# Substitutions in a nanobody against a Bacillales phosphatase

The target was a protein-serine/threonine phosphatase from Bacillales, possibly a single domain of it.

Target sequence: METVFRTDVGNVRSHNEDAGGLFYGEDMTLAVVADGMGGHRAGDVASEMVVEALRESWQNHPPQNDIDAIKDWLEKEIKRANRAVFSKSSDEVAFKGMGTTVIASVLYNDMMVVAHVGDSRAYRLQSRTIEQVTSDHSLVNELVKKGQLSRDEAENHPRSNVLIRAIGTEEEIEVDVGAHDFSPHSVLLLCSDGLSDKLGEMDVEAKLIGVDSMAEAADALIQEALARGGEDNISVILAHHDEEGADS

Starting nanobody, numbered sequentially along the chain: QVQLQESGGGLVQAGGSLRLSCTTSGLISSIIVLSWFRQAPGEEREFVGAIDTDDGRTDYADSVKGRFTISRDNAKNTFYLQMNSLKTEDTAVYYCAAFAGDSDKIRNAENYWGQGTQVTVSS

Backbone model:
């Protein structure tokens, strides 16, 4: 498994409120990206709290090596992280109103389990075809689902960045969790909206195909988002299911 | 829209006191939190203190606790930073800030900043 995490503050923002990490187990890998929001740098705290909560639980109380156990673990631990962020925002004036997205995946055998809250995304490249495997928790996406807005109208909508679900905004939240194929040679991309606002699926596909390393692919993705404006923080995780070599 | 304007900065000797003012205008009913930040040359902007506009609770950075106090005058749409026992390391540009938006849901709230006022503490 070849993995990489890259993050960039962008061309406009003064601080990076994205957080993320890669956490390795014996048979499983956890990948997390969180896109923080809130007043006065509270978004840094919110996103970092979620990543740290998942890291700590992964090290001390990891899931059993079973897809249903992994799904339950992701849902439980994200809900726990949500309550921690919500509690801190309620108790401390400096953090009132803070929140974050989260997109997390556990890679186990030929499967990836993906859980998320918000509009950070997971994409999968298989057989040279890219697919977004998550559905954004955004106002415009909700309106499209209800038939009140077309996908074309949603793309450049003035309220396209409005979230309907985010970590830390309510004591209890709903977490979307799904299991997906991650067969050999598949690539997973987790990203914050600093990438996906600038690069569509075809742009991402083009940057992933024909690249020798995940580090080079991640750098290329970030550089293209920067070249297209870089108005927001940009974060990516790439994971490539390479065939296990005999030269261990 | 929220507008913020600081005043009251200047030169003061170590051990002295200074009071900064921040006047707010525009959609002030949308303000959730009012804060003070500061930035020394070559440093990142750092949190100083904040006040909750609903219940008046205050919080402060550890470096200023016991020395700095935030208060409000709602009739004048102004909030203050009273700085006592000033140290040379308090030298910075001080910014007032507002976090403002839909009070029921924070997802669309935005940060608004003043222009800053210089505070210089001489030894």
């Amino acid at each position: 498994m070849e993995t990489v995490f890259r993050t960039d503050v962008g061309n406009v923002r003064s601080h990076n409120e994205d957080a993320g990490g890669l956490f390795y187990g014996e048979d499983m890998t956890l990948a997390v990206v969180a896109d923080g929001m809130g007043g006065h740098r509270a978004g840094d705290v919110a996103s970092e709290m979620v990543v740290e909560a998942l890291r700590e639980s992964w090290q001390n109380h990891p899931p059993q090596n079973d897809i249903d156990a992994i799904k339950d673990w992701l849902e439980k631990e994200i809900k726990r992280a949500n309550r921690a962020v919500f509690s801190k925002s309620s108790d401390e004036v400096a953090f009132k109103g803070m929140g974050t997205t989260v997109i997390a995946s556990v890679l186990y055998n030929d499967m990836m389990v993906v859980a998320h809250v918000g509009d950070s995304r997971a994409y999968r490249l298989q057989s040279r075809t890219i697919e977004q495997v998550t559905s954004d928790h955004s106002l415009v996406n909700e309106l499209v689902k209800k038939g009140q807005l077309s996908r074309d109208e949603a793309e450049n909508h003035p309220r396209s960045n409005v979230l309907i679900r985010a970590i830390g905004t309510e004591e209890e939240i709903e977490v979307d969790v799904g299991a997906h194929d991650f067969s050999p040679h598949s690539v997973l991309l987790l990203c914050s909206d600093g990438l996906s606002d600038k690069l569509g699926e075809m742009d991402v596909e083009a940057k992933l195909i024909g690249v020798d390393s995940m580090a080079e692919a991640a750098d290329a993705l970030i550089q293209e988002a920067l070249a297209r404006g870089g108005e927001d923080n940009i974060s990516v995780i790439l994971a490539h299911h390479d065939e296990e070599g005999a030269d261990s | 829209q929220v507008q913020l304007q600081e005043s009251g900065g200047g030169l003061v000797q170590a051990g002295g006191s200074l009071r900064l003012s921040c006047t707010t205008s525009g959609l002030i009913s949308s303000i959730i939190v009012l804060s003070w930040f500061r930035q020394a040359p070559g440093e990142e902007r750092e949190f100083v203190g904040a006040i909750d506009t609903d219940d008046g609770r205050t919080d402060y950075a550890d470096s200023v606790k016991g020395r700095f106090t935030i208060s409000r005058d709602n009739a004048k749409n102004t909030f203050y930073l009273q700085m006592n026992s000033l140290k040379t390391e308090d030298t910075a540009v001080y910014y007032c800030a507002a976090f403002a938006g839909d009070s029921d849901k924070i997802r669309n709230a935005e940060n608004y900043w003043g222009q800053g006022t210089q505070v210089t503490v001489s030894s």

Every structure here, and every gain, loss or lack of effect, was estimated by computation rather than measured.

## Arginine in place of Ser103

Arginine in place of Ser103, in the binder's CDR3, was computed to be favorable. Neither side chain made a lasting contact with the target, so the contacts did not explain the gain. This design became the parent.

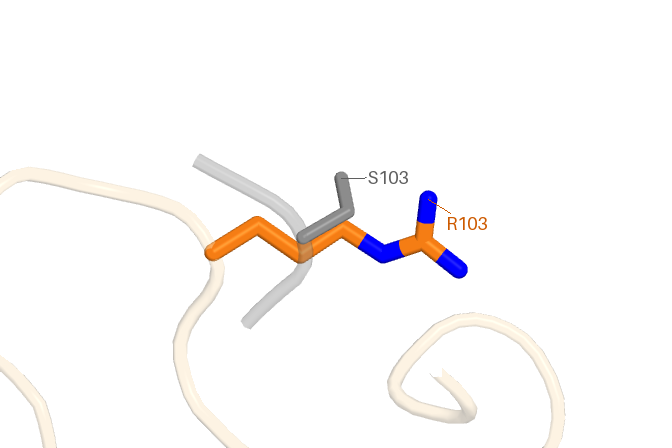
Arginine (orange) in place of binder Ser103 (gray), with no target residue (blue in other close-ups) near enough to draw. In every panel, a dashed line is a polar contact in that particular model; the discussion ignores those that don't recur across predictions.

## Serine in place of Thr58

Serine in place of Thr58, in CDR2, was computed to be neutral, and the parent was retained. Both residues only grazed the target's Val93, suggesting that threonine's extra methyl group contributed little.

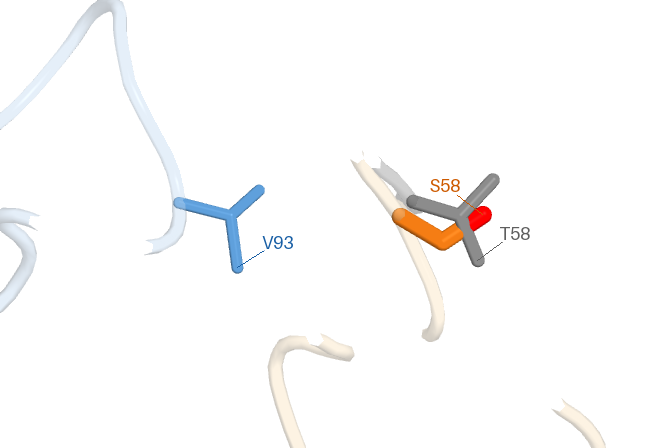
Serine in place of binder Thr58, with target Val93.

## Leucine in place of Ile32

With leucine in place of Ile32, in CDR1, predicted stability was essentially unchanged, and the parent stayed. Isoleucine had rested against the target's Lys96, whereas leucine only brushed it, and the binder's Arg103 now lay near that like-charged lysine. These differences apparently had little net effect.

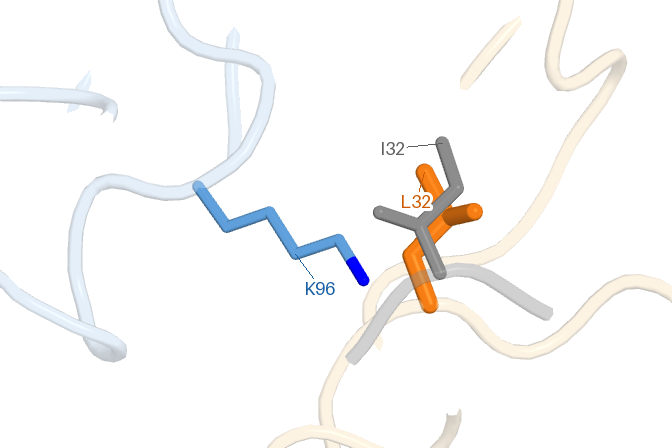
Leucine in place of binder Ile32, with target Lys96.

## Aspartate in place of Val33

Aspartate in place of Val33, in CDR1, was predicted to destabilize the complex greatly and was dropped. Valine had lain against the target's Lys96, but the new design could not be placed reliably. Although an acid might seem a natural partner for lysine, this position probably needed a nonpolar surface against the lysine's hydrocarbon stem.

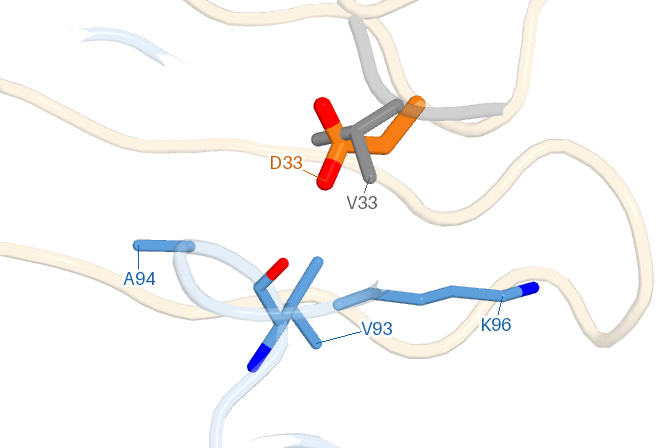
Aspartate in place of binder Val33, overlaid on the parent's pose, with target Val93, Ala94 and Lys96.

## Tryptophan in place of Asp102

In CDR3, tryptophan in place of Asp102 was computed to be neutral and was not kept. Aspartate had only skimmed the target's Arg159, while the indole ring settled against target Leu163, Ala166 and Thr169. The added contact brought no clear gain, perhaps because accommodating the large ring carried its own cost.

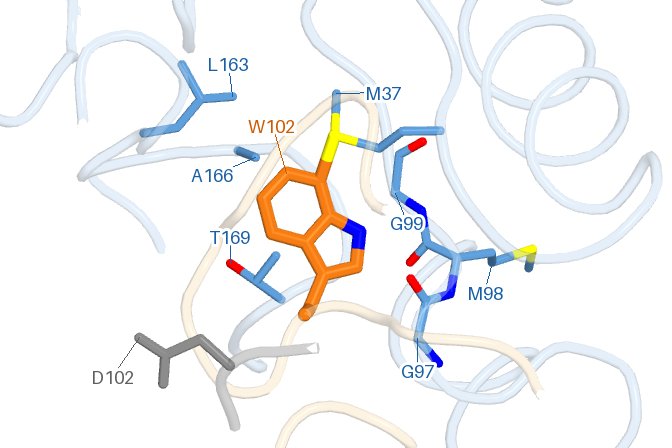
Tryptophan in place of binder Asp102, with the parent overlaid on the new pose and target residues including Leu163, Ala166 and Thr169.

## Asparagine in place of Asp52

Asparagine in place of Asp52, in CDR2, was computed to be strongly unfavorable and was discarded. Aspartate had nestled against the target's Val93 and Lys96, forming a salt bridge with the lysine. The asparagine design had no dependable binding geometry. Since the amide is nearly the same size as the acid, the lost charge was a likely contributor.

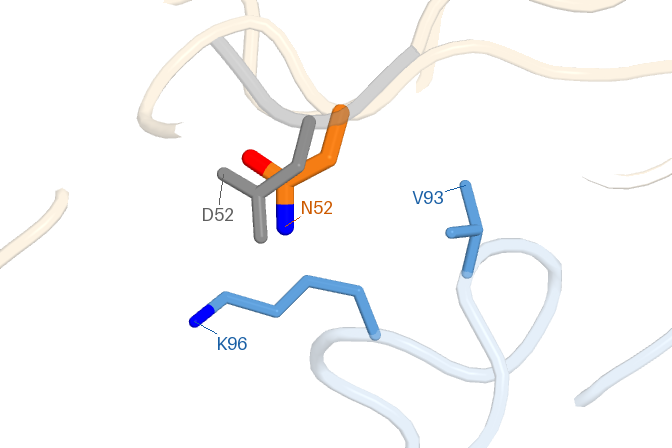
Asparagine in place of binder Asp52, with target Val93 and Lys96.

## Glutamate in place of Asp52

Glutamate in place of Asp52 was predicted to destabilize the complex severely, so the parent stood. The salt bridge to target Lys96 survived, but the contact with target Val93 did not. The binder's Asp54 also lost its bridge to Lys96, while its Asp59 lost a hydrogen bond to the Val93 backbone and approached the like-charged target Glu92. Charge alone was evidently insufficient, as one extra methylene seemed to disturb the surrounding network.

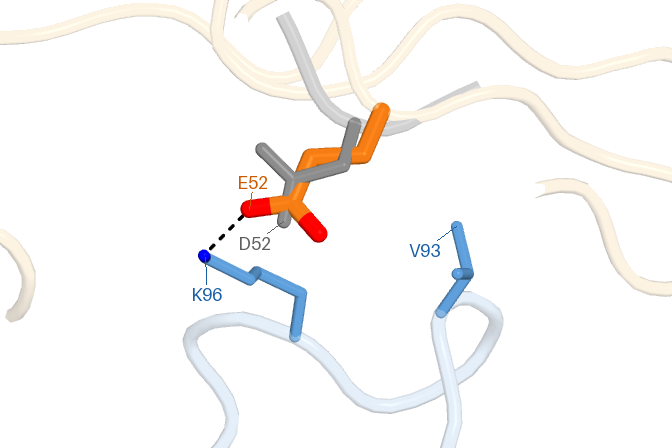
Glutamate in place of binder Asp52, with target Val93 and Lys96.

## Valine in place of Arg57

Valine in place of Arg57, in CDR2, was computed to be highly unfavorable and was not adopted. Arginine had hydrogen-bonded to the backbone of target Ser90 and leaned on target Val93. With valine, the binder's placement was uncertain. A short nonpolar side chain cannot supply that hydrogen bond, which may account for the loss.

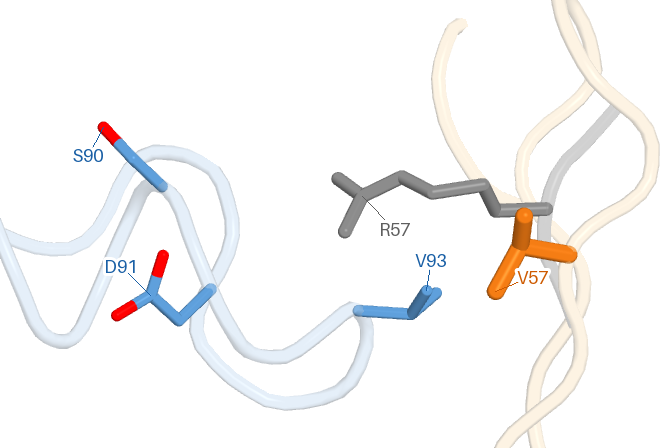
Valine in place of binder Arg57, with target Ser90, Asp91 and Val93.

## Methionine in place of Asp59

For methionine in place of Asp59, in CDR2, a large destabilization was predicted, and the parent was kept. Aspartate had both pressed against the target's Val93 and hydrogen-bonded to its backbone. No trustworthy arrangement emerged for methionine, whose thioether would presumably be a poor replacement for a carboxylate as an acceptor.

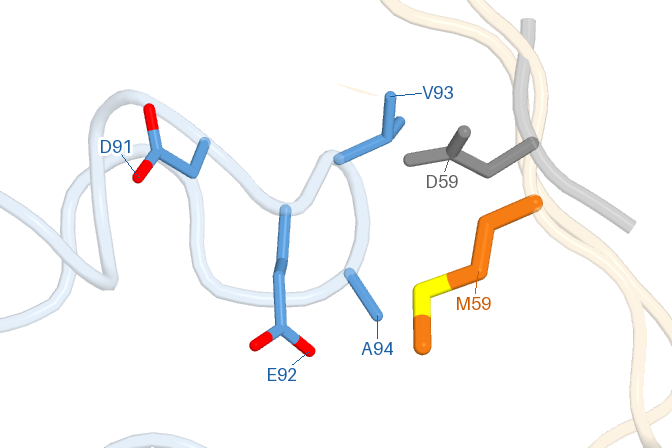
Methionine in place of binder Asp59, with target Asp91, Glu92, Val93 and Ala94.

## Serine in place of Asp52

Serine in place of Asp52 was computed to be unfavorable, though less so than asparagine or glutamate, and was set aside. Serine still contacted target Val93 but offered target Lys96 a hydrogen bond instead of a salt bridge. Its small hydroxyl may have fitted where the amide and longer acid could not, partly replacing aspartate.

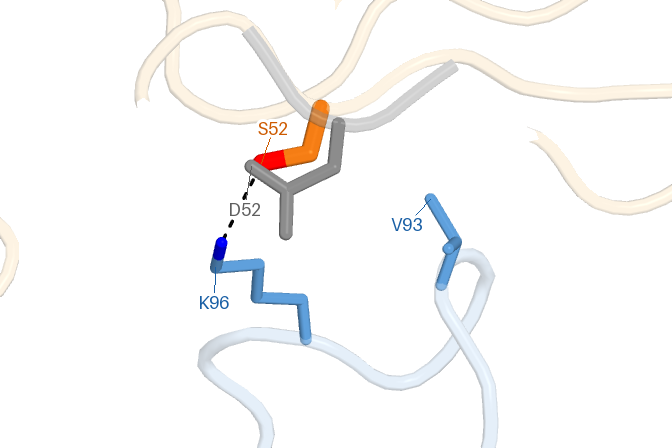
Serine in place of binder Asp52, with target Val93 and Lys96.

## Asparagine in place of Ile106

Asparagine in place of Ile106, in CDR3, was predicted to stabilize the complex greatly. Isoleucine had sat against the target's Val162 and Ile164, whereas asparagine made only glancing contact with target Asn161 and Val162.

The new interactions appeared nearby. Binder Asp104 formed a salt bridge with target Arg159, and binder Lys105 settled against target Leu163, with a hydrogen bond between their backbones. Removing the branched hydrophobic side chain probably let the loop seat differently. This design, which also carried Arg103, became the parent.

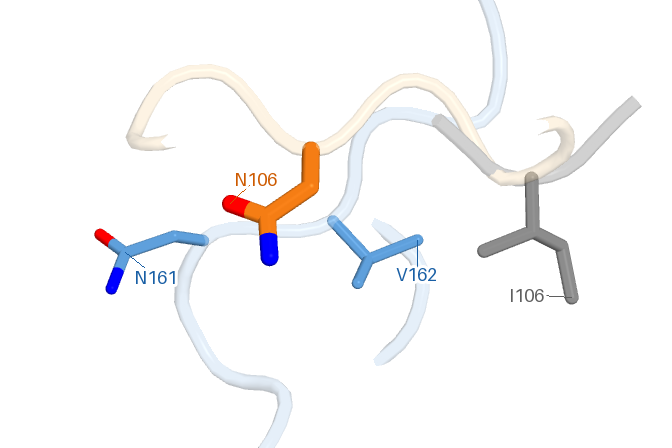
Asparagine in place of binder Ile106, with the earlier binder overlaid on the new pose beside target Asn161 and Val162.

## Tyrosine in place of Phe99

Tyrosine in place of Phe99, in CDR3, was computed to be unfavorable and was dropped. Both rings covered the target's Gly38, Gly39 and Gly97, and binder Asn111 gained a hydrogen bond to the Gly38 backbone. However, binder Asp104 lost its bridge to target Arg159, and binder Lys105 lost its packing and backbone bond with target Leu163. Making room for the hydroxyl may have shifted the rest of the loop.

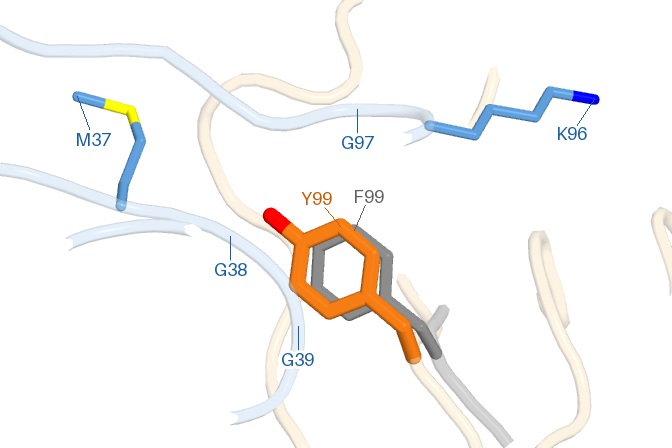
Tyrosine in place of binder Phe99, with target residues including Gly38, Gly39 and Gly97.

## Tryptophan in place of Ile32

In CDR1, tryptophan in place of Ile32 was predicted to destabilize the complex, leaving the parent unchanged. The ring kept contact with target Lys96 and reached target Gly97, and binder Asp102 gained a salt bridge to target Arg159. Meanwhile, binder Arg103 approached the like-charged Lys96, and binder Lys105 lost its hold on target Leu163 and Ile164, including the backbone hydrogen bond. The costs in CDR3 seemed to outweigh the gains.

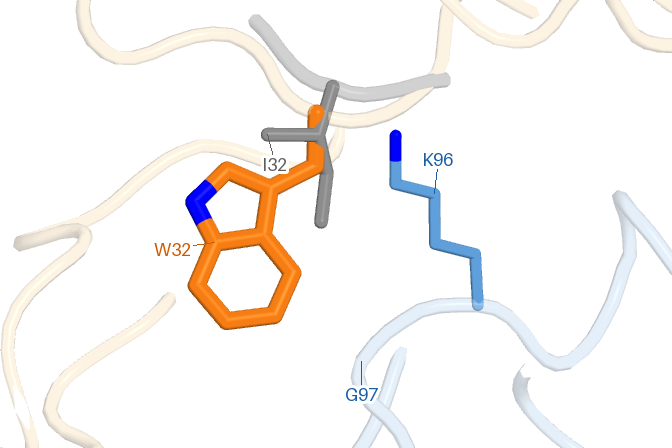
Tryptophan in place of binder Ile32, with target Lys96 and Gly97.

## Arginine in place of Asp104

Arginine in place of Asp104, in CDR3, was computed to be unfavorable and was not carried forward. Aspartate had paired with the target's Arg159, but arginine found no consistent partner, and binder Lys105 lost contact with target Ile164. The charge reversal probably removed an attraction that helped position the loop.

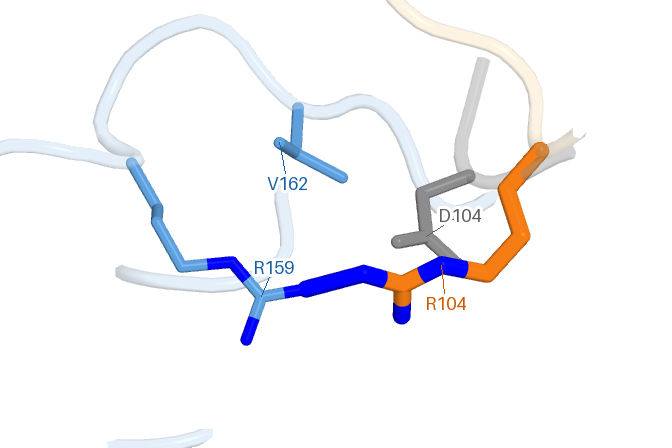
Arginine in place of binder Asp104, with target Arg159 and Val162.

## Valine in place of Asp52

With valine in place of Asp52, the complex was predicted to be greatly destabilized, and the parent was retained. Aspartate had engaged target Val93 and Lys96, whereas this design could not be positioned with confidence. Valine offers the lysine neither a charge nor a hydrogen bond, plausibly explaining why it fared worse than serine.

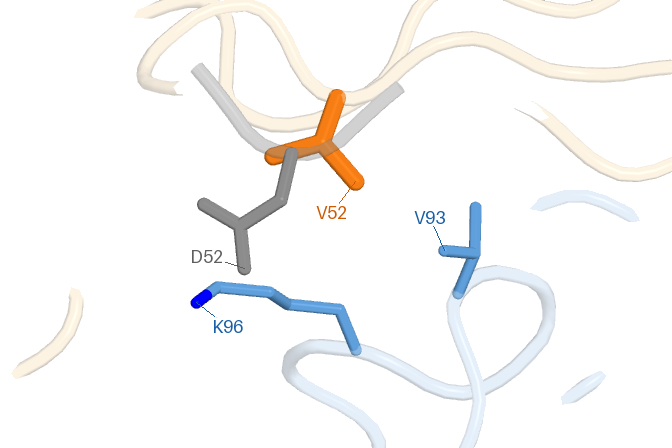
Valine in place of binder Asp52, with target Val93 and Lys96.

## Arginine in place of Ser103 with asparagine in place of Ile106

The best design carried these two substitutions and was computed to be far more favorable than the starting nanobody, with a confidently predicted interface.

Final sequence: QVQLQESGGGLVQAGGSLRLSCTTSGLISSIIVLSWFRQAPGEEREFVGAIDTDDGRTDYADSVKGRFTISRDNAKNTFYLQMNSLKTEDTAVYYCAAFAGDRDKNRNAENYWGQGTQVTVSS

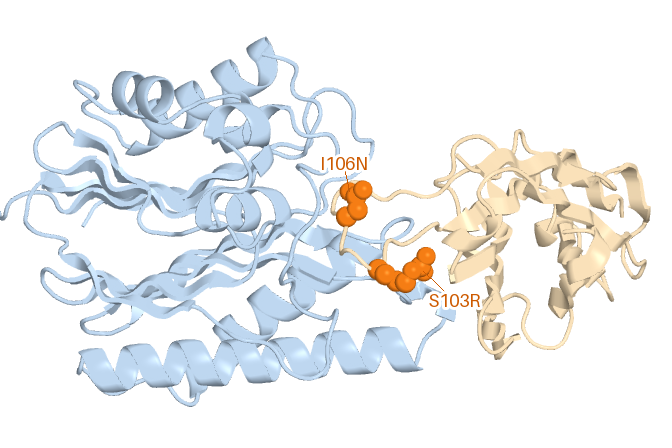
The whole final complex, with the target pale blue, the binder pale orange and binder Arg103 and Asn106 as orange spheres.

## What the predictions favored

Around the target's Val93 and Lys96, the predictions favored a closely fitted CDR2: aspartates at binder positions 52 and 54 for the lysine, with Arg57 and Asp59 hydrogen-bonding to the target backbone. At position 52, both charge and length appeared to matter. In CDR1, modest aliphatic residues suited the site, namely valine at 33 and isoleucine or leucine at 32.

In CDR3, the predictions favored phenylalanine at 99 over the target's glycines, an acid at 104 for target Arg159, and asparagine at 106, which apparently let binder Lys105 lie along target Leu163. Binder Arg103 helped for reasons the contacts did not reveal. In the final model, binder Arg107 also bridged to target Asp35, Asp119 and Asp193, while framework Phe37 and Trp113 met target His40 and framework Glu44 paired with target Arg41, although no substitution tested these positions.

The predictions argued against replacing the hydrogen-bonding side chains at binder positions 52, 57 and 59, and against an acid at 33, tryptophan at 32, tyrosine at 99 or a positive charge at 104. They did not reward extra contacts that came at the expense of CDR3's fit against the target.